# Nanobody replacements against a DUF86 protein

A lone methionine sat among the aliphatic and charged side chains of a helical site on the target, a DUF86 domain-containing protein from Actinomycetes.

Target: MSRTEPELLRTALLHLDFIDEYASMDLEQSVVVDAIALRLAGMIDALSGLPAPVLDDLFGEDWSAMRGLRNRIAHGYHLVAPEVLRITVIEELPDVREIIESRLRTS

Starting nanobody: QVQLVESGGGLVQPGRSLRLSCAASGYRLFSNYMAWYRQAPGKQRELVASILSNGSTNYADSVKGRFTISRDNGKNTVYLQMNSLKPEDTAVYYCNVFDSDYWGQGTQVTVSS

The two are predicted to dock like this:
Amino acid sequence: MSRTEPELLRTALLHLDFIDEYASMDLEQSVVVDAIALRLAGMIDALSGLPAPVLDDLFGEDWSAMRGLRNRIAHGYHLVAPEVLRITVIEELPDVREIIESRLRTS
Amino acid sequence: QVQLVESGGGLVQPGRSLRLSCAASGYRLFSNYMAWYRQAPGKQRELVASILSNGSTNYADSVKGRFTISRDNGKNTVYLQMNSLKPEDTAVYYCNVFDSDYWGQGTQVTVSS
């Protein structure tokens, strides 16, 4: 029984909500950064359940970079350094959230 | 479509300089990390230098003090200034965005006397 597109999108938003909560904490603490990394992986895993055409519509070629991030987390890598995670949270995730929310509003 | 276009390579004598450029198009997000890699014949592709959108840089030990990475965030363009080139710098140089699966054709740098 496959999860529906709205279910997968809402699951990704749940992970983003946790990341927003963690980002208000002390990002110098490794436990906070590790929690963010795990939630990033959870978000990307939820999105990976979507059909390829849907992922292409939402993210285009950026999806390959998101998969790369997920693979690094899965293999025990951080995405290079905690600073990369901090910048991703600040610079990239607001737009990811808007893309997902916009899709839910129109589906 | 994502396109990564490396340029600026060539044949130069040891001790000379080259400036590489990479234009990345098709990315709207996740371009906060860009990097240069190189691959010499018979060797694995290796990281040379990386740069974050906030300007922070990292270098392989073999190129520290000789190479400088920089970027133009408005154009998603990354540069590699290579000074004091050595024969061991001979390789095809590639840029990449955030561990993406997309790779360009690269640009050949050959350093020989």

Nothing was measured in a lab: the structures were predicted, and each effect was judged from the computed interface. Numbering ran sequentially along each chain, without an antibody scheme. Each mutant was made from the baseline, the best design up to that point.

## 1. G26→Y and S53→F

The starting nanobody had no reliable pose, so G26 in CDR1 and S53 in CDR2 had no assignable partners. The mutant ranked worse and was dropped. It could not be placed reliably either, leaving the loss unexplained.

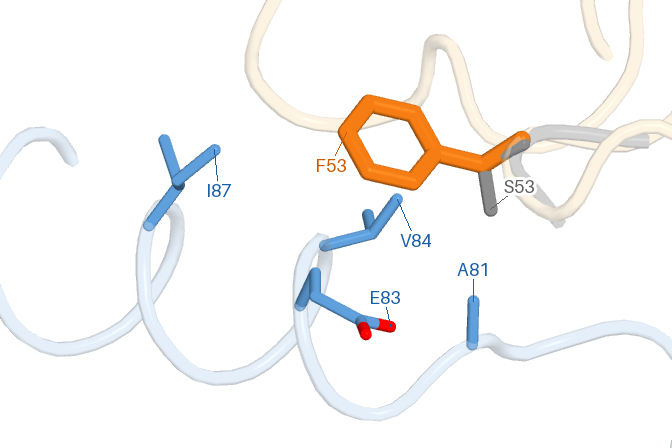
S53→F near target E83, V84 and I87, with the old binder overlaid on the new pose (old side chain gray, new orange, target blue). In every panel, a dashed line is a polar contact in that particular model; a bond that most other predictions lack is treated as absent in the text.

## 2. L52→I and Y102→S

L52 in CDR2 and Y102 in CDR3 likewise had no known partners. The calculation favored this pair, which became the baseline. I52 now rested on target V84, and S102 made a backbone hydrogen bond to target S64. A better hydrophobic fit or less bulk in CDR3 may have settled the pose.

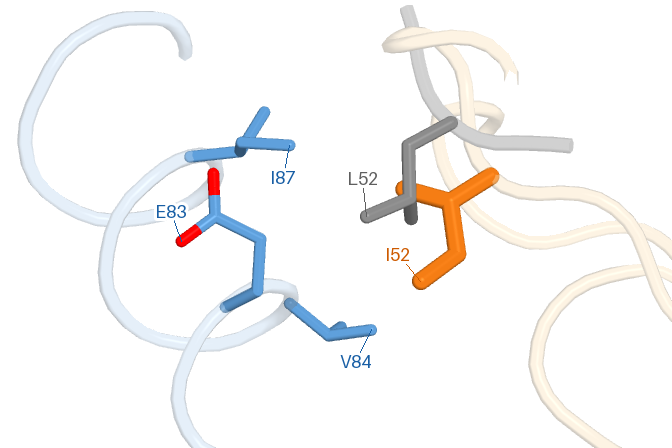
L52→I beside target E83, V84 and I87.

## 3. R28→H and F98→M

R28 in CDR1 had a salt bridge and a backbone hydrogen bond with target D62, and also bonded to the backbone of target L58. F98 in CDR3 lay against target A65, L69 and V84. A large predicted gain made this the new baseline.

H28 retained only the backbone bond to D62, while M98 kept the ring's partners. Binder F30 gained target A65, and binder N32 gained target V84. Flexible methionine may have let CDR1 seat more closely, though neither replacement was tested alone.

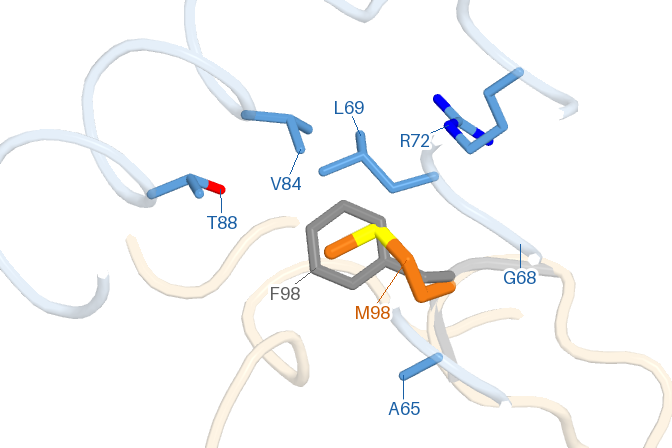
F98→M among target A65, L69 and V84.

## 4. L29→F and M98→F

L29 in CDR1 touched target D62, E92 and D95, while M98 covered target A65, L69 and V84. The mutant ranked far worse and was discarded. F29 traded E92 for target V96 and I99, F98 added target G68, and binder N32 lost V84. The extra bulk may have displaced CDR1 despite creating contacts.

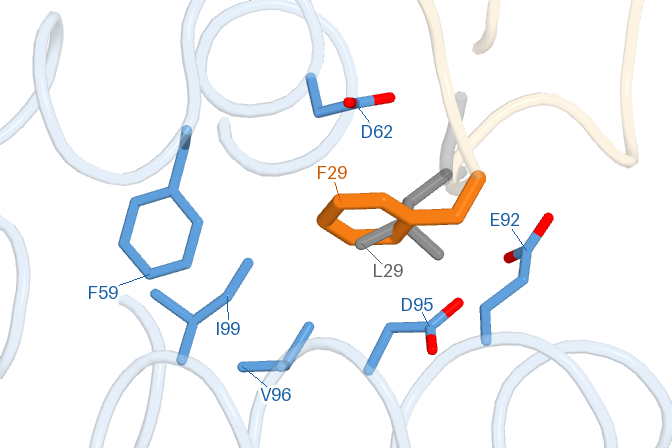
L29→F near target D62, D95, V96 and I99.

## 5. Y33→Q and I52→F

Y33 in CDR1 leaned on target R72 and shared target V84 with binder I52. Replacing both was predicted to weaken binding greatly, so the baseline stood. Q33 kept only V84, while F52 added target A81 and I87. Binder Y27, F30 and M98 all lost some packing, suggesting a disturbance that spread across the interface.

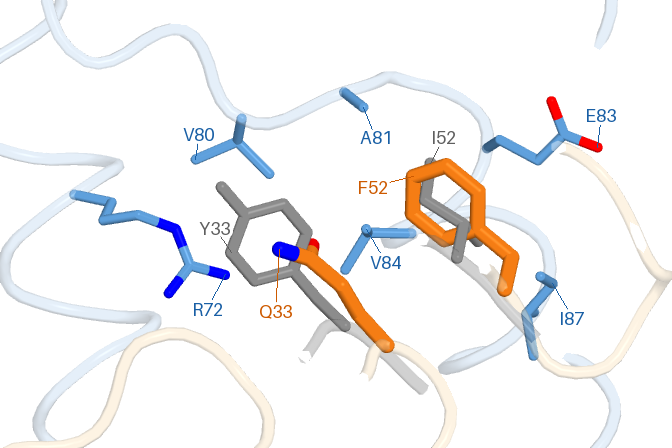
I52→F and Y33→Q with target R72, A81, V84 and I87.

## 6. D99→T and D101→W

In CDR3, D99 formed a salt bridge with target R72, and D101 with target R67. The mutant was disfavored by the calculation and set aside. In a shifted pose, T99 met target A65, and W101 lay along target G68, N71, R72 and H75. That packing probably failed to repay the lost charge pairing.

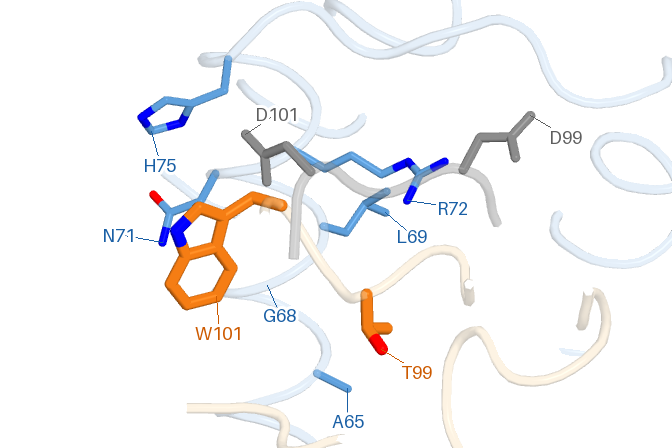
D101→W and D99→T near target A65, R72 and H75, with the old binder overlaid on the new pose.

## 7. L29→F and Y33→F

L29 contacted target D62, E92 and D95, and Y33 contacted target R72 and V84. A predicted loss left the baseline in place. F29 reached target M66, V96 and I99 but left E92, and F33 lost R72. Binder F30 also lost its backbone bond to E92. Either crowding at position 29 or the missing tyrosine hydroxyl could have been responsible.

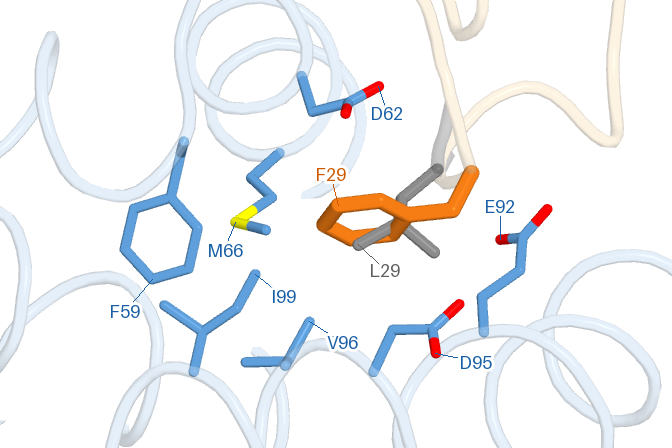
L29→F with target M66, E92, V96 and I99.

## 8. F30→Y and S56→A

F30 in CDR1 nestled among target A65, M66, L69, T88, L93 and V96, whereas S56 in CDR2 had no consistent partner. This pair ranked far worse and was dropped. No dependable pose remained. The likeliest cause was the cost of burying a hydroxyl in a largely hydrophobic pocket, although A56 may have contributed.

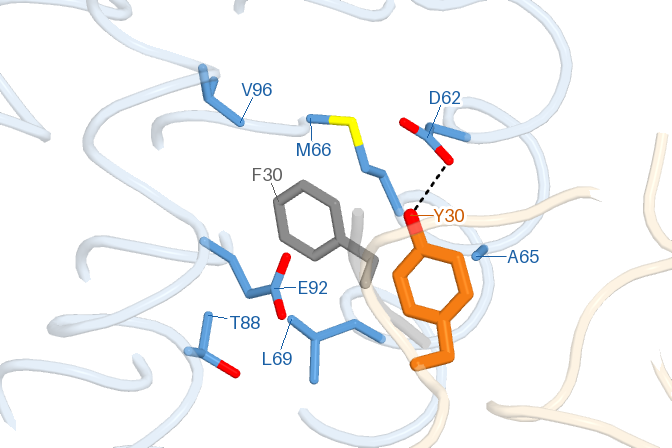
F30→Y amid target A65, M66, L69 and V96.

## 9. S56→K and D101→N

S56 made no lasting contact, while D101 paired with target R67. The calculation strongly disfavored the mutant, and the baseline held. K56 gained a salt bridge to target E83, but N101 exchanged R67 for a hydrogen bond to target S64, and binder F30 lost target A65. The new charge pair apparently could not substitute for the old.

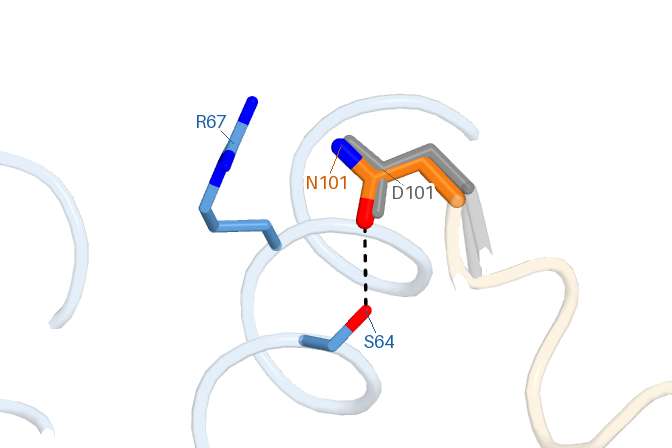
D101→N beside target S64 and R67.

## 10. L29→F and N32→F

L29 sat against target D62, E92 and D95. N32 in CDR1 touched target V84 and I87 and hydrogen-bonded to target T88 and E92. The predicted loss was large, and neither replacement was kept. F29 again reached target V96 and I99, while F32 met only target V80 and V84. Its ring could not reproduce the amide's hydrogen bonds, a plausible part of the cost.

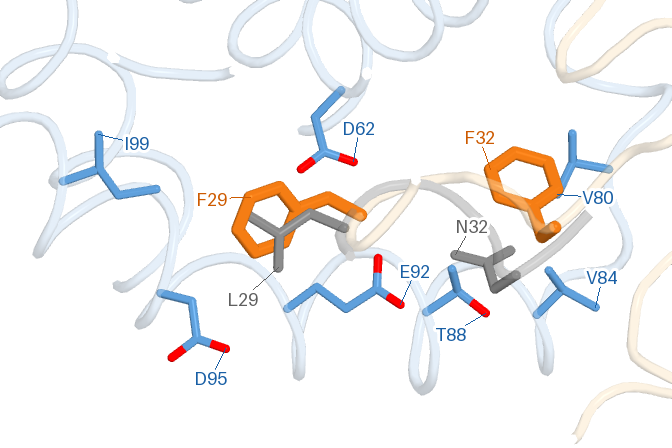
L29→F and N32→F with target D62, V84, T88 and E92.

## 11. Y27→R and D99→I

Y27 in CDR1 rested on target E61 and A65, and D99 paired with target R72. Ranking far worse, the mutant was discarded. Its placement was uncertain, so lost aromatic packing and a lost salt bridge were only suspected causes.

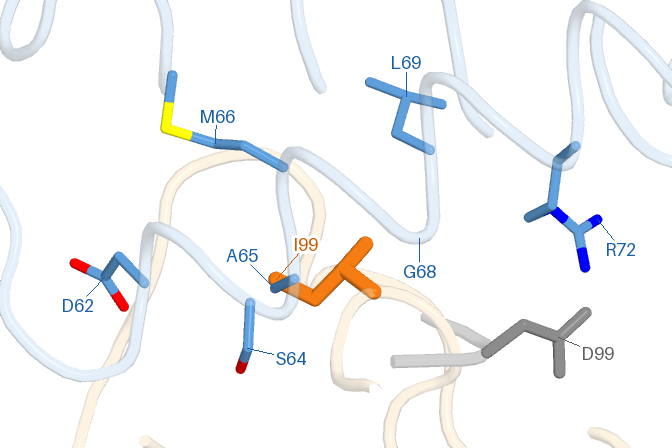
D99→I near target A65, L69 and R72, with the mutant overlaid on the earlier pose.

## 12. N32→Y and S102→T

N32 bonded to target T88 and E92, while S102 only grazed target E61 and S64. Binding was predicted to weaken sharply, and the baseline stayed. Y32 kept just target V84, and T102 brushed S64. As in mutant 10, binder Y33 lost V84 and binder N54 lost target I87, suggesting that a ring at position 32 dislodged its neighbors.

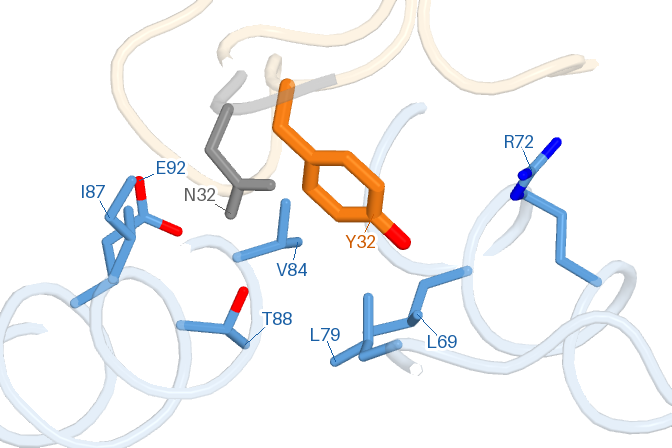
N32→Y near target V84, I87, T88 and E92.

## 13. F30→I and S31→Q

F30 occupied the hydrophobic pocket, and its CDR1 neighbor S31 skimmed target E92. These replacements brought a large predicted loss and were dropped. The model found no convincing pose. Isoleucine preserved hydrophobicity, but its shorter, branched shape perhaps could not fill the ring's space.

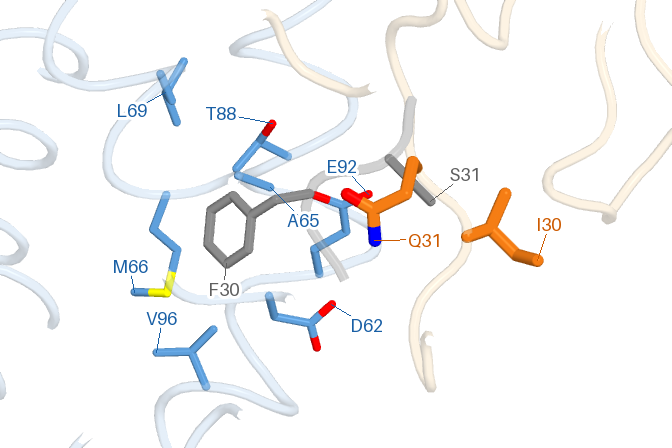
F30→I and S31→Q near target M66, L69 and E92, with the mutant overlaid on the earlier pose.

## 14. N54→E and D99→Q

N54 in CDR2 hydrogen-bonded to target E83 and touched target I87, while D99 held target R72. The mutant was heavily disfavored and not retained. E54 had no stable partner, possibly because E83 repelled it. Neutral Q99 lost the salt bridge and only brushed target R72, L79 and V80.

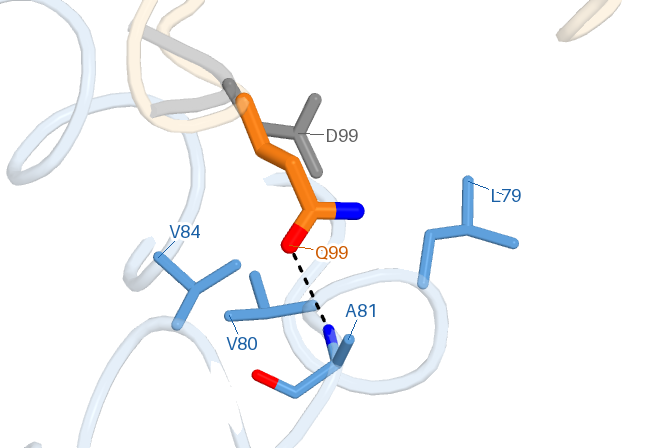
D99→Q near target L79, V80 and V84, with the old binder overlaid on the new pose.

## 15. N32→I and I52→S

Both original residues touched target V84, and N32 also bonded to target T88 and E92. The pair ranked far worse, leaving the baseline unchanged. No trustworthy pose emerged. Removing hydrogen-bonding groups at position 32 and hydrophobic bulk at position 52 could each have mattered.

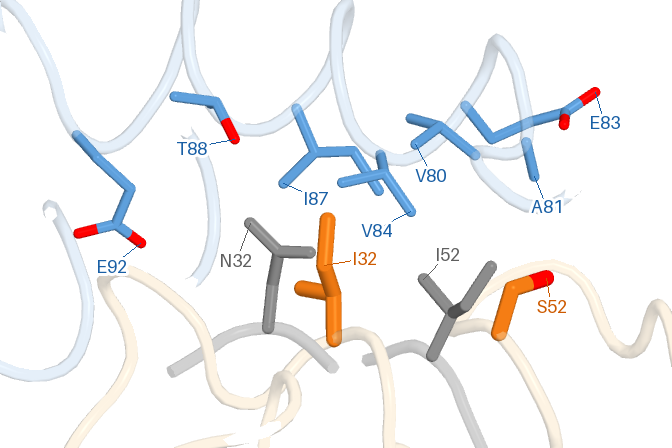
N32→I and I52→S with target V84, I87, T88 and E92.

## 16. F30→T and S102→G

F30 filled the pocket beside target M66, while S102 lightly contacted target E61 and S64. A large predicted loss ruled the mutant out. It could not be positioned with confidence. Small, polar threonine probably left the pocket underfilled, and glycine may have loosened CDR3.

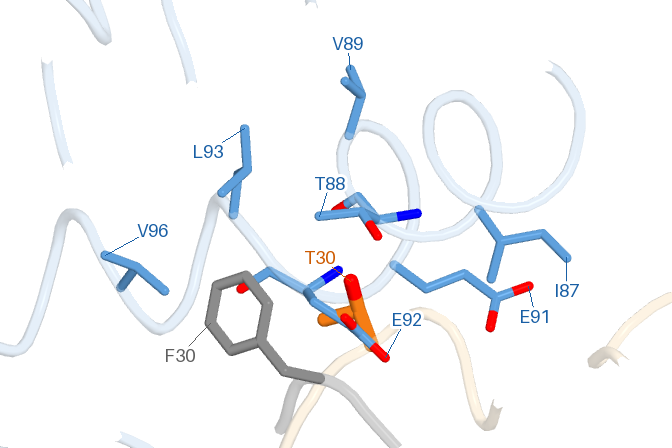
F30→T near target T88, L93 and V96, with the mutant overlaid on the earlier pose.

## What the predictions favored

Mutant 3 was the best design, carrying R28→H, L52→I, F98→M and Y102→S. It ranked far better than the start, with a moderately confident predicted interface.

Final nanobody: QVQLVESGGGLVQPGRSLRLSCAASGYHLFSNYMAWYRQAPGKQRELVASIISNGSTNYADSVKGRFTISRDNGKNTVYLQMNSLKPEDTAVYYCNVMDSDSWGQGTQVTVSS

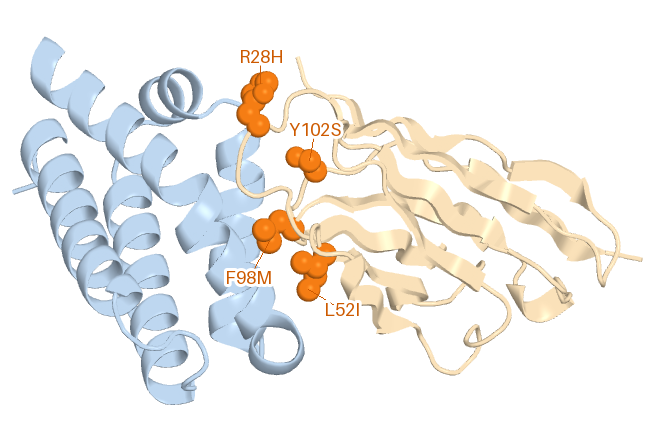
The final complex, with the target pale blue, the binder pale orange and side chains that differ from the start as orange spheres.

Because replacements came in pairs, preferences at single positions remained inferences. The predictions favored phenylalanine at binder position 30, in the pocket around target M66, and a small amide at 32 to bond with target T88 and E92. Binder Y33, I52 and flexible M98 gathered around target V84, while Y27 covered target E61 and A65, and positions 28 and 29 made backbone bonds to target D62. Around this core, the calculation preferred acidic D99 and D101 opposite target R72 and R67, and neutral N54 beside target E83.

The changes to avoid, on these predictions, were tyrosine or smaller residues at binder position 30, phenylalanine at 29, bulky hydrophobic residues at 32, and loss of either CDR3 aspartate, even when new contacts appeared in exchange.